Redesigning a minibinder for a Paracoccaceae SH3 domain-containing protein

The target is an SH3 domain-containing protein from Paracoccaceae.

Target sequence: MRMLPCLFALSLISGPALAAGGTWELVAESGGCRVTLVPEMVDDGIFFVDRGEADCGPDIGRITGYALNDDGGEIVFYSTFEGVDLVGQMTRDAEGLYRGTLRNGMVVRMEHQSGQKGIADPRTGLTTGEDIAPAFSESEDETTPPSAEIPEETAPPGNCRTYTGGRSCVEEEDLEAPALGQLQTLTRMNLRDAPNAAGARVGQAEAGTCFTVSLCDSDAEGRLWCSVSTETLSGWVLKQDATTVYSRNSCL

Starting binder: QTKFEKLKGLFDYIEEKQSIKNMKELIEYIEIVIPKTEDEEEKEKLKALLEKAKQVLEQIKEDDKKAP

This is the structural model for those sequences.
Amino acid sequence: MRMLPCLFALSLISGPALAAGGTWELVAESGGCRVTLVPEMVDDGIFFVDRGEADCGPDIGRITGYALNDDGGEIVFYSTFEGVDLVGQMTRDAEGLYRGTLRNGMVVRMEHQSGQKGIADPRTGLTTGEDIAPAFSESEDETTPPSAEIPEETAPPGNCRTYTGGRSCVEEEDLEAPALGQLQTLTRMNLRDAPNAAGARVGQAEAGTCFTVSLCDSDAEGRLWCSVSTETLSGWVLKQDATTVYSRNSCL
Amino acid sequence: QTKFEKLKGLFDYIEEKQSIKNMKELIEYIEIVIPKTEDEEEKEKLKALLEKAKQVLEQIKEDDKKAP
């Protein structure tokens, strides 16, 4: 499977003590929820399941912790905030795919959400306590905000969309869905669990964050939303609305 | 790792993600853990973390109102 630090730094790390990484769609008959498996511990040997702002329903919403066993071939879910209580378990069915049941018998599956490897990564290396790494350096940002190049703009409104935070007309390459599957935010952006403004916020990205894009969709008001991810963050971001573009279609 | 060290790491993660729901849940959890903590020094560290988490939660709520 995978592995790889392909892009540069995408490294997934694997260590002896297993923590997973990446963002997953966790689905049961009663509903689904996008979660991130995080290498921060809530209790000894139990790591955090980040459900973001999502409600996740009564069965999946109880899941706040996980542990990987059998070298990543099994994941056990816990509810941790009221004491450690087993909620369910799954086994790896393929790279990026776990299947299993909750303690109440409900069938569930969990699929890795980004094309990044990650999954999983099960191997997951992700690891030991720390890793995810990336974000843990806080992810920032090193990269300064949006490029030095502010949207220069002066454009009279005419018909052009402008970059957020400026008045420059957006270049054609930065309009619409990113052809190369990347976008870089120009401002601090909410990530939502649905491609519309009513979606619950599941995270937030600083300006200058580079995302991998899997697909984009328009909402009923004509705004374009894109499903995006990094190793530790996933959700839908507002790519553009009728007047403003919130990201470039390439990173750096 | 002490309980404080684990929860501080988790707090740092949640703060970085600016997650309102996770921060609220962490706050509630810390409130449960404090009375169960026997070591007074660790208990005081947890109390300080709790107050910081509450402050950060309010900042996150304000930032949420401003982001697109």

Every structure and binding outcome described here is computed, not measured.

Round 1 makes L7K and Y29V in the starting binder, our first template. Leu7 grazes the target's Val42, and Tyr29 packs against it. The variant is a far poorer predicted binder, and the changes are dropped. No reliable pose emerges, but a new charge and a lost ring may both weaken nonpolar cover of Val42.

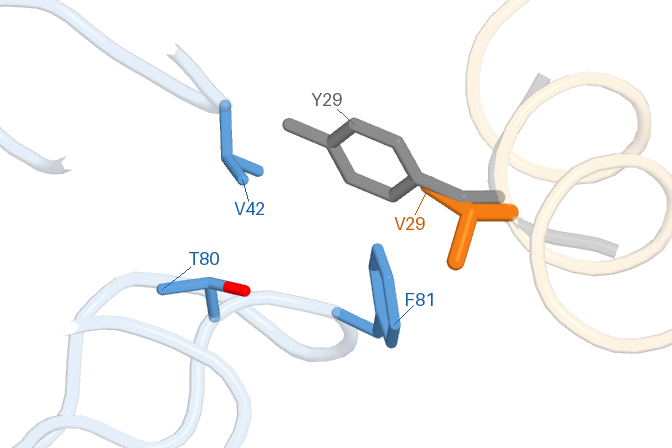
Y29V near target Val42, Thr80 and Phe81, with the old side chain gray, the new one orange and target residues blue. Dashes in these pictures mark polar contacts in a single prediction; the text goes by what most predictions agree on, which may be fewer bonds.

Round 2 tries E25D and I60K. Glu25 forms a salt bridge with target Arg51 and rests on Phe81, while Ile60 brushes target Arg201. The pair is predicted to be tolerated, without gain, so the template stays. The pose shifts, Lys60 finds no steady partner, and the shorter Asp25 keeps only Phe81, suggesting that the salt bridge is dispensable.

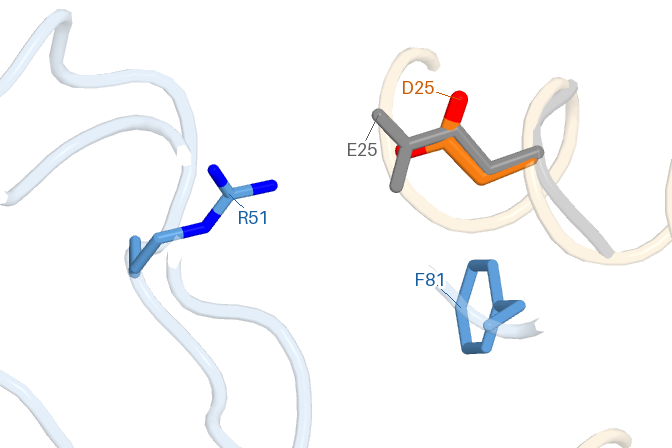
E25D beside target Arg51 and Phe81.

Round 3 combines K6M and K21S. Lys6 lies against target Met41, Asp43 and Asp44, pairing its charge with Asp44. Lys21 hydrogen-bonds through its backbone to target Glu53 and also bonds to the Ala54 backbone, but sits near the positive Arg51. The variant comes out ahead in the prediction and becomes the template. Met6 keeps Met41 and Asp43, and Ser21 keeps Glu53. Relief of repulsion from Arg51 or a more nonpolar neighbor for Met41 could explain the gain.

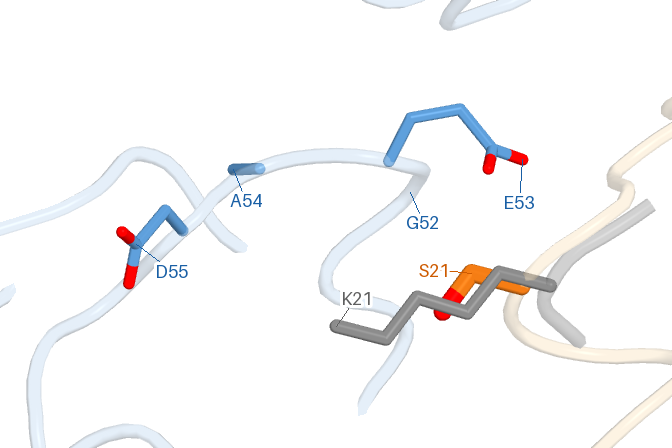
K21S with target Gly52, Glu53, Ala54 and Asp55.

Round 4 introduces K3E and Y29F. Lys3 makes a salt bridge with target Asp43, and Tyr29 now lies on target Phe81 and Glu82. Predicted binding is worse, and neither change is kept. Glu3 has no lasting contact, and Phe29 retains only Phe81. Placing a negative charge near an acidic loop is a plausible cause, though the missing hydroxyl may also matter.

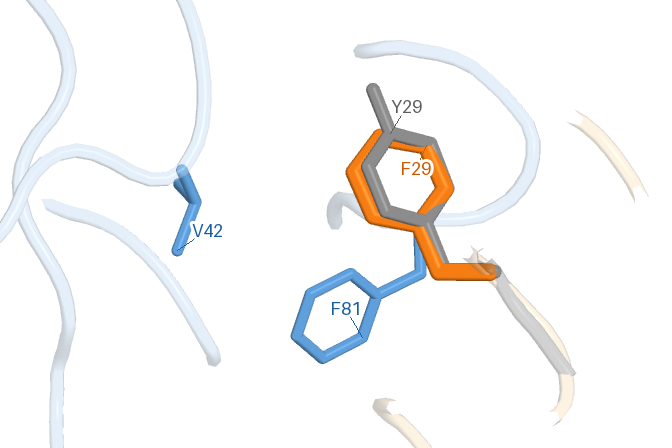
Y29F near target Val42 and Phe81.

In round 5, I20V shortens a binder residue whose backbone hydrogen-bonds to target Glu53. The prediction is essentially level, and the template stands. Val20 only skims Glu53, while binder Ile14 loses target Phe48 and binder Gln18 loses target Arg201 and Gln204. These losses leave it unclear why the result holds steady.

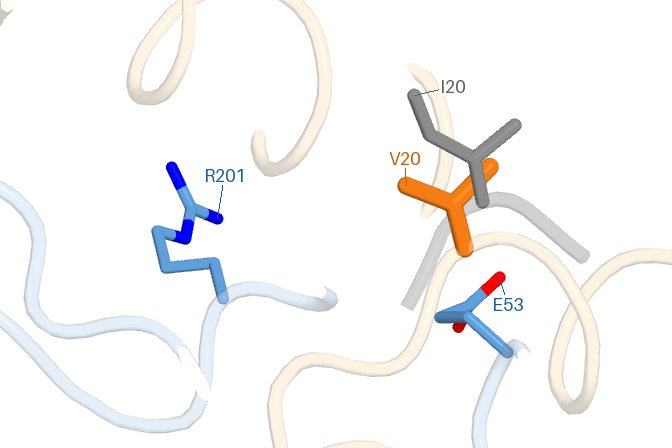
I20V with target Glu53 and Arg201.

Round 6 makes E25L, replacing the glutamate that pairs with target Arg51 and touches Phe81. This change is predicted to be advantageous and is carried forward. Leu25 gives up the salt bridge but stays on Phe81, and binder Leu7 now packs against target Val42. A nonpolar side chain probably suits the aromatic ring better than a carboxylate, which is costly to shield from water.

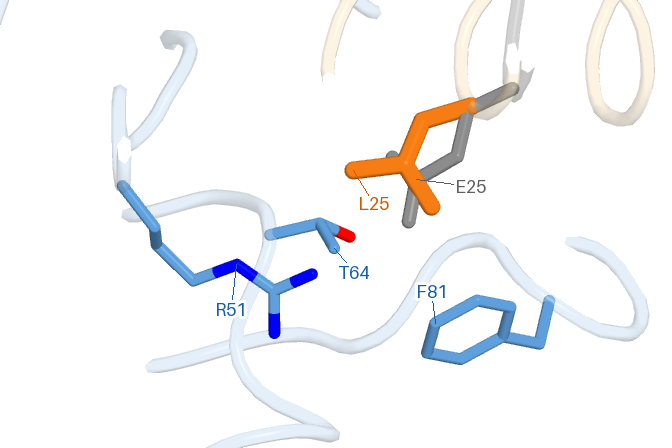
E25L among target Arg51, Thr64 and Phe81.

Round 7 pairs G9P with P35A. Gly9, in the binder's first helix, just reaches target Glu40, and Pro35, in the second, has no steady target contact. The result is a better predicted binder and the new template. The contacts at both positions are unchanged and do not explain it. Alanine fits a helix better than proline, so the effect may lie in the binder's fold, although Pro9 would ordinarily strain its own helix.

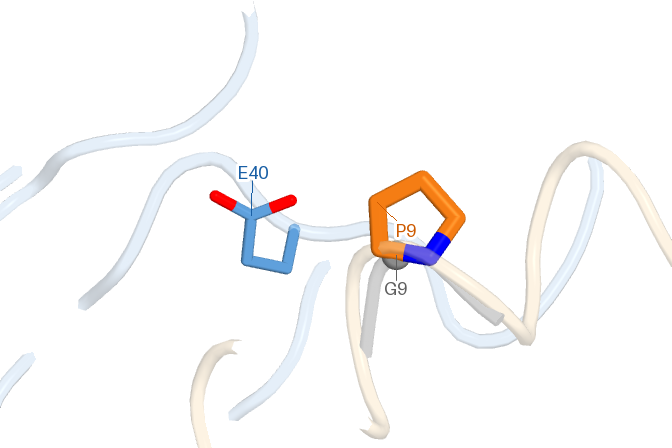
G9P beside target Glu40.

Round 8 reverses a charge with K61E, at a third-helix position with no regular partner on the target. The change is predicted to be neutral and is not adopted. Glu61 likewise stays clear of the target, which probably accounts for the indifference, although binder Ala67 gains a backbone hydrogen bond to target Asn190.

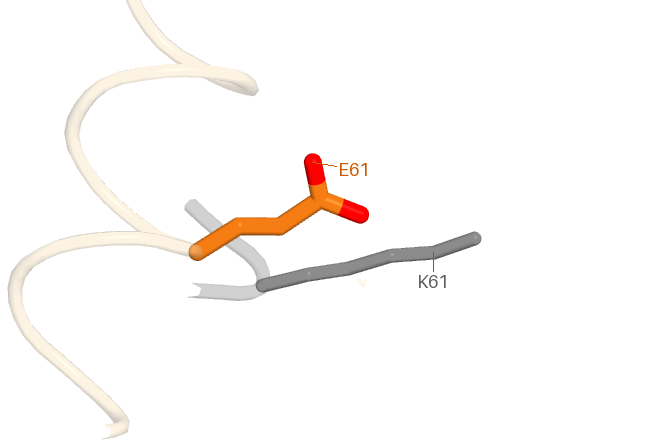
K61E, with no target residue close enough to draw.

Round 9 brings in M6W and Q18Y. Met6 rests on target Met41 and Asp43, and Gln18 lightly touches target Arg188. The variant falls behind in the prediction and is set aside. Trp6 additionally reaches Asp44 and Tyr18 grazes Arg201, but binder Leu7 loses target Val42 and binder Ile32 loses target Glu82. The larger rings may disturb how the helices sit.

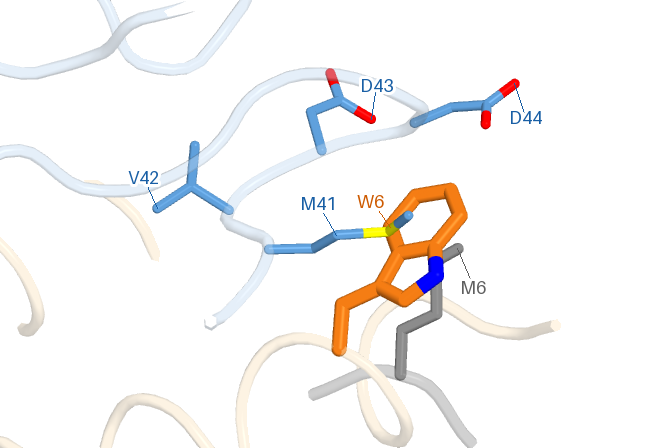
M6W with target Met41, Val42, Asp43 and Asp44.

Round 10 tests I14L and P68A. Ile14 packs against target Phe48. Pro68, the binder's last residue, lies on target Met189 and Tyr246 and makes a backbone hydrogen bond with Asn190. The pair is predicted to be severely damaging and is discarded. Leu14 still meets Phe48, but Ala68 lets go, the pose moves, and binder Asp64 loses its salt bridge to target Arg201. The proline ring may anchor the tail, though I14L could share the blame.

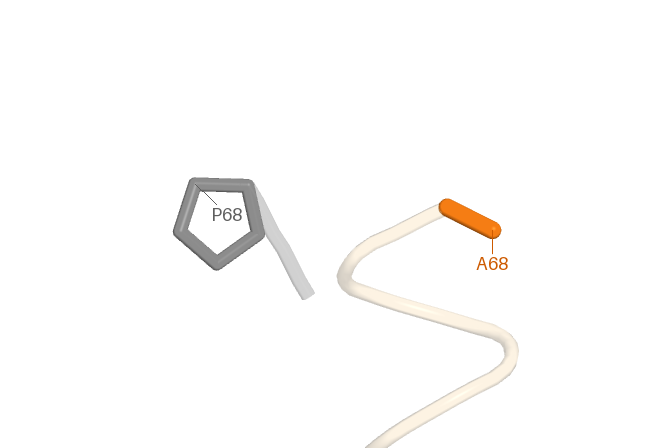
P68A, with no target residue near enough to show.

Round 11 makes P9G and N22Y. Pro9 brushes target Glu40, while Asn22 sits on target Phe48 and hydrogen-bonds to Asp50. This version is predicted to bind worse, so the template holds. Gly9 still brushes Glu40. Tyr22 spreads over Phe48, Asp50 and Gly52 and bonds to the Arg51 backbone, but the Asp50 hydrogen bond is gone. Binder Leu7 also loses target Val42, and binder Leu10 and Tyr13 lose Glu40, suggesting that the first helix is displaced.

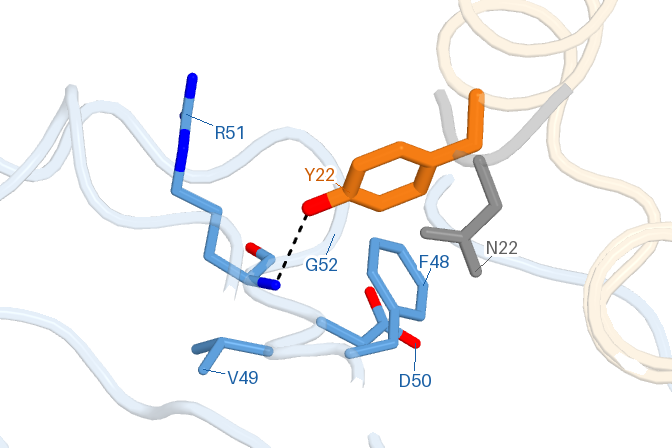
N22Y with target Phe48, Val49, Asp50, Arg51 and Gly52.

Round 12 changes the binder by L10Q and Q18V. Leu10 nestles among target Glu40, Val42 and Phe48, whereas Gln18 has only a glancing contact with target Arg188. The variant comes out far behind in the prediction and is dropped. There is no dependable pose to inspect, but a polar amide in leucine's largely hydrophobic seat is the likelier problem.

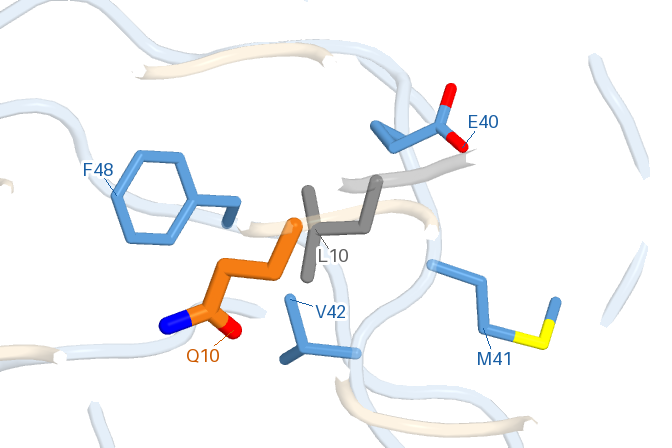
L10Q among target Glu40, Met41, Val42 and Phe48.

Round 13 makes L25S alone, where the template's leucine covers target Thr64 and Phe81. The change is predicted to be damaging, and leucine stays. Ser25 touches only Phe81, and binder Leu7 slips off target Val42. Serine is probably too small and polar to fill this site.

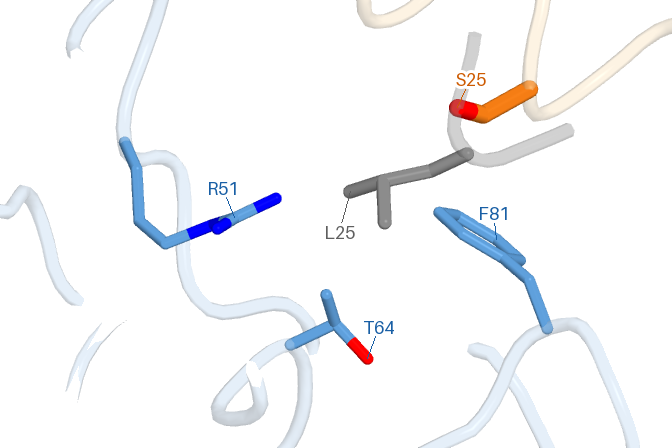
L25S near target Arg51, Thr64 and Phe81.

Round 14 combines L10I and A67V. Leu10 contacts target Glu40, Val42 and Phe48, and Ala67 skims target Asn190. The design is a much poorer predicted binder and is not kept. Val67 gains packing on Arg188, Met189 and Asn190, plus a backbone hydrogen bond to Asn190. Ile10, however, trades Val42 for Met41, and binder Tyr13 and Ile32 lose target Glu40 and Glu82, respectively. Shape may matter at position 10 as well as hydrophobicity, though the valine cannot be ruled out.

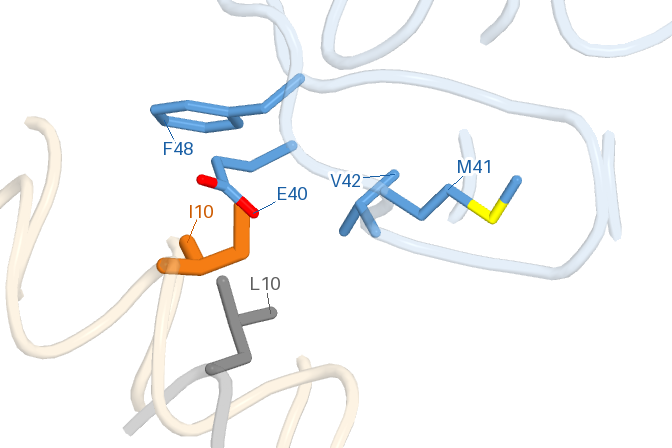
L10I with target Glu40, Met41, Val42 and Phe48.

Round 15 applies L10F and I14A to binder residues that both press on target Phe48, with Leu10 also meeting Glu40 and Val42. The variant is predicted to bind far worse, leaving the template in place. No trustworthy pose results. Phenylalanine may crowd the site, while alanine may leave a gap over Phe48.

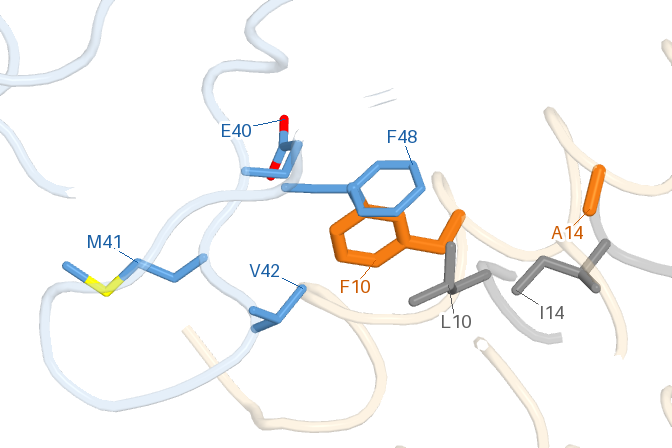
L10F and I14A with target Glu40, Met41, Val42 and Phe48.

Round 16 tries I20H and L25Y. Ile20 bonds through its backbone to target Glu53, and Leu25 lies on target Thr64 and Phe81. The prediction puts the pair behind the template, which is retained. His20 preserves the backbone bond. Tyr25 keeps leucine's partners, reaches Phe48 and hydrogen-bonds to Thr80, while binder Ile32 loses target Glu82. The added contacts do not explain the decline, though the ring may be too bulky.

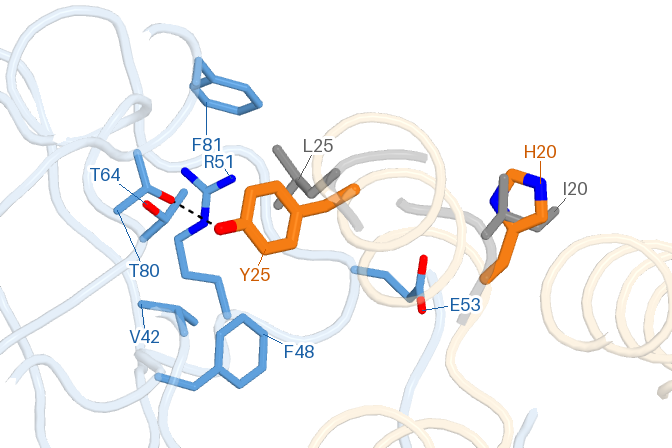
L25Y and I20H with target Val42, Phe48, Arg51, Glu53, Thr64, Thr80 and Phe81.

Round 17 joins K17R with N22Y. Lys17 only just reaches target Asp50, to which Asn22 hydrogen-bonds while resting on Phe48. The combination is a poorer predicted binder and is set aside. Arg17 forms a salt bridge with Asp50 and touches Leu233, but binder Glu28 comes near the like-charged target Glu82. Tyr22 sits as in round 11, and the first helix loses the same Val42 and Glu40 contacts. That repetition points to the tyrosine, although it is never tested alone.

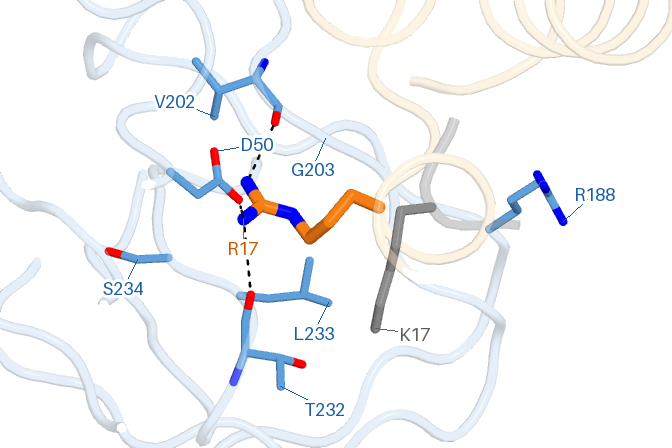
K17R with target Asp50, Arg188, Val202, Gly203, Thr232, Leu233 and Ser234.

The best design is the template from round 7, carrying K6M, G9P, K21S, E25L and P35A. It is predicted to bind far better than the start, with a confidently modelled interface.

Final binder: QTKFEMLKPLFDYIEEKQSISNMKLLIEYIEIVIAKTEDEEEKEKLKALLEKAKQVLEQIKEDDKKAP

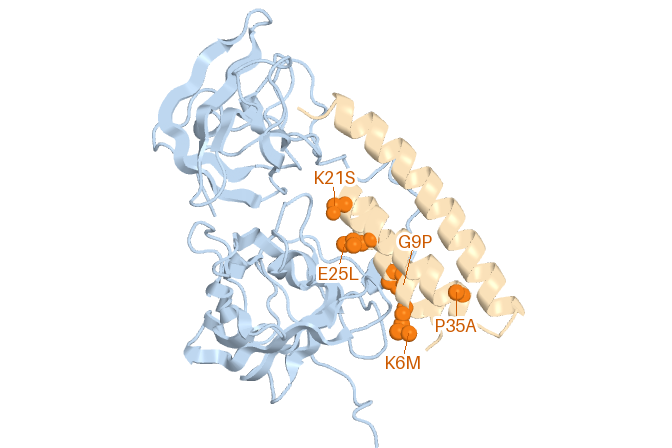
The final complex, with the target pale blue, the binder pale orange and side chains that differ from the start as orange spheres.

The predictions favor a snug nonpolar core over target Val42, Phe48 and Phe81. Binder Leu7, Leu10, Tyr13, Ile14 and Tyr29 supply much of it, and the clearest single lesson is a medium-sized hydrophobic residue at position 25, where leucine beats both glutamate and serine. Around that core, the favored binder has Met6 on target Met41, a positive Lys3 facing target Asp43, Tyr13 and a compact Asn22 hydrogen-bonding to target Asp50, and the backbone of Ile20 and Ser21 holding target Glu53. A second foothold comes from binder Asp64 against target Arg201 and binder Pro68 against target Met189, Asn190 and Tyr246.

The predictions argue against replacing binder Leu10, trimming Tyr29 or Pro68, putting an acid at position 3, or adding bulky rings at positions 6, 22 and 25, though these warnings come from paired changes. Positions 60 and 61 appear permissive. Extra contacts at one residue are a poor guide to predicted binding when packing is lost elsewhere.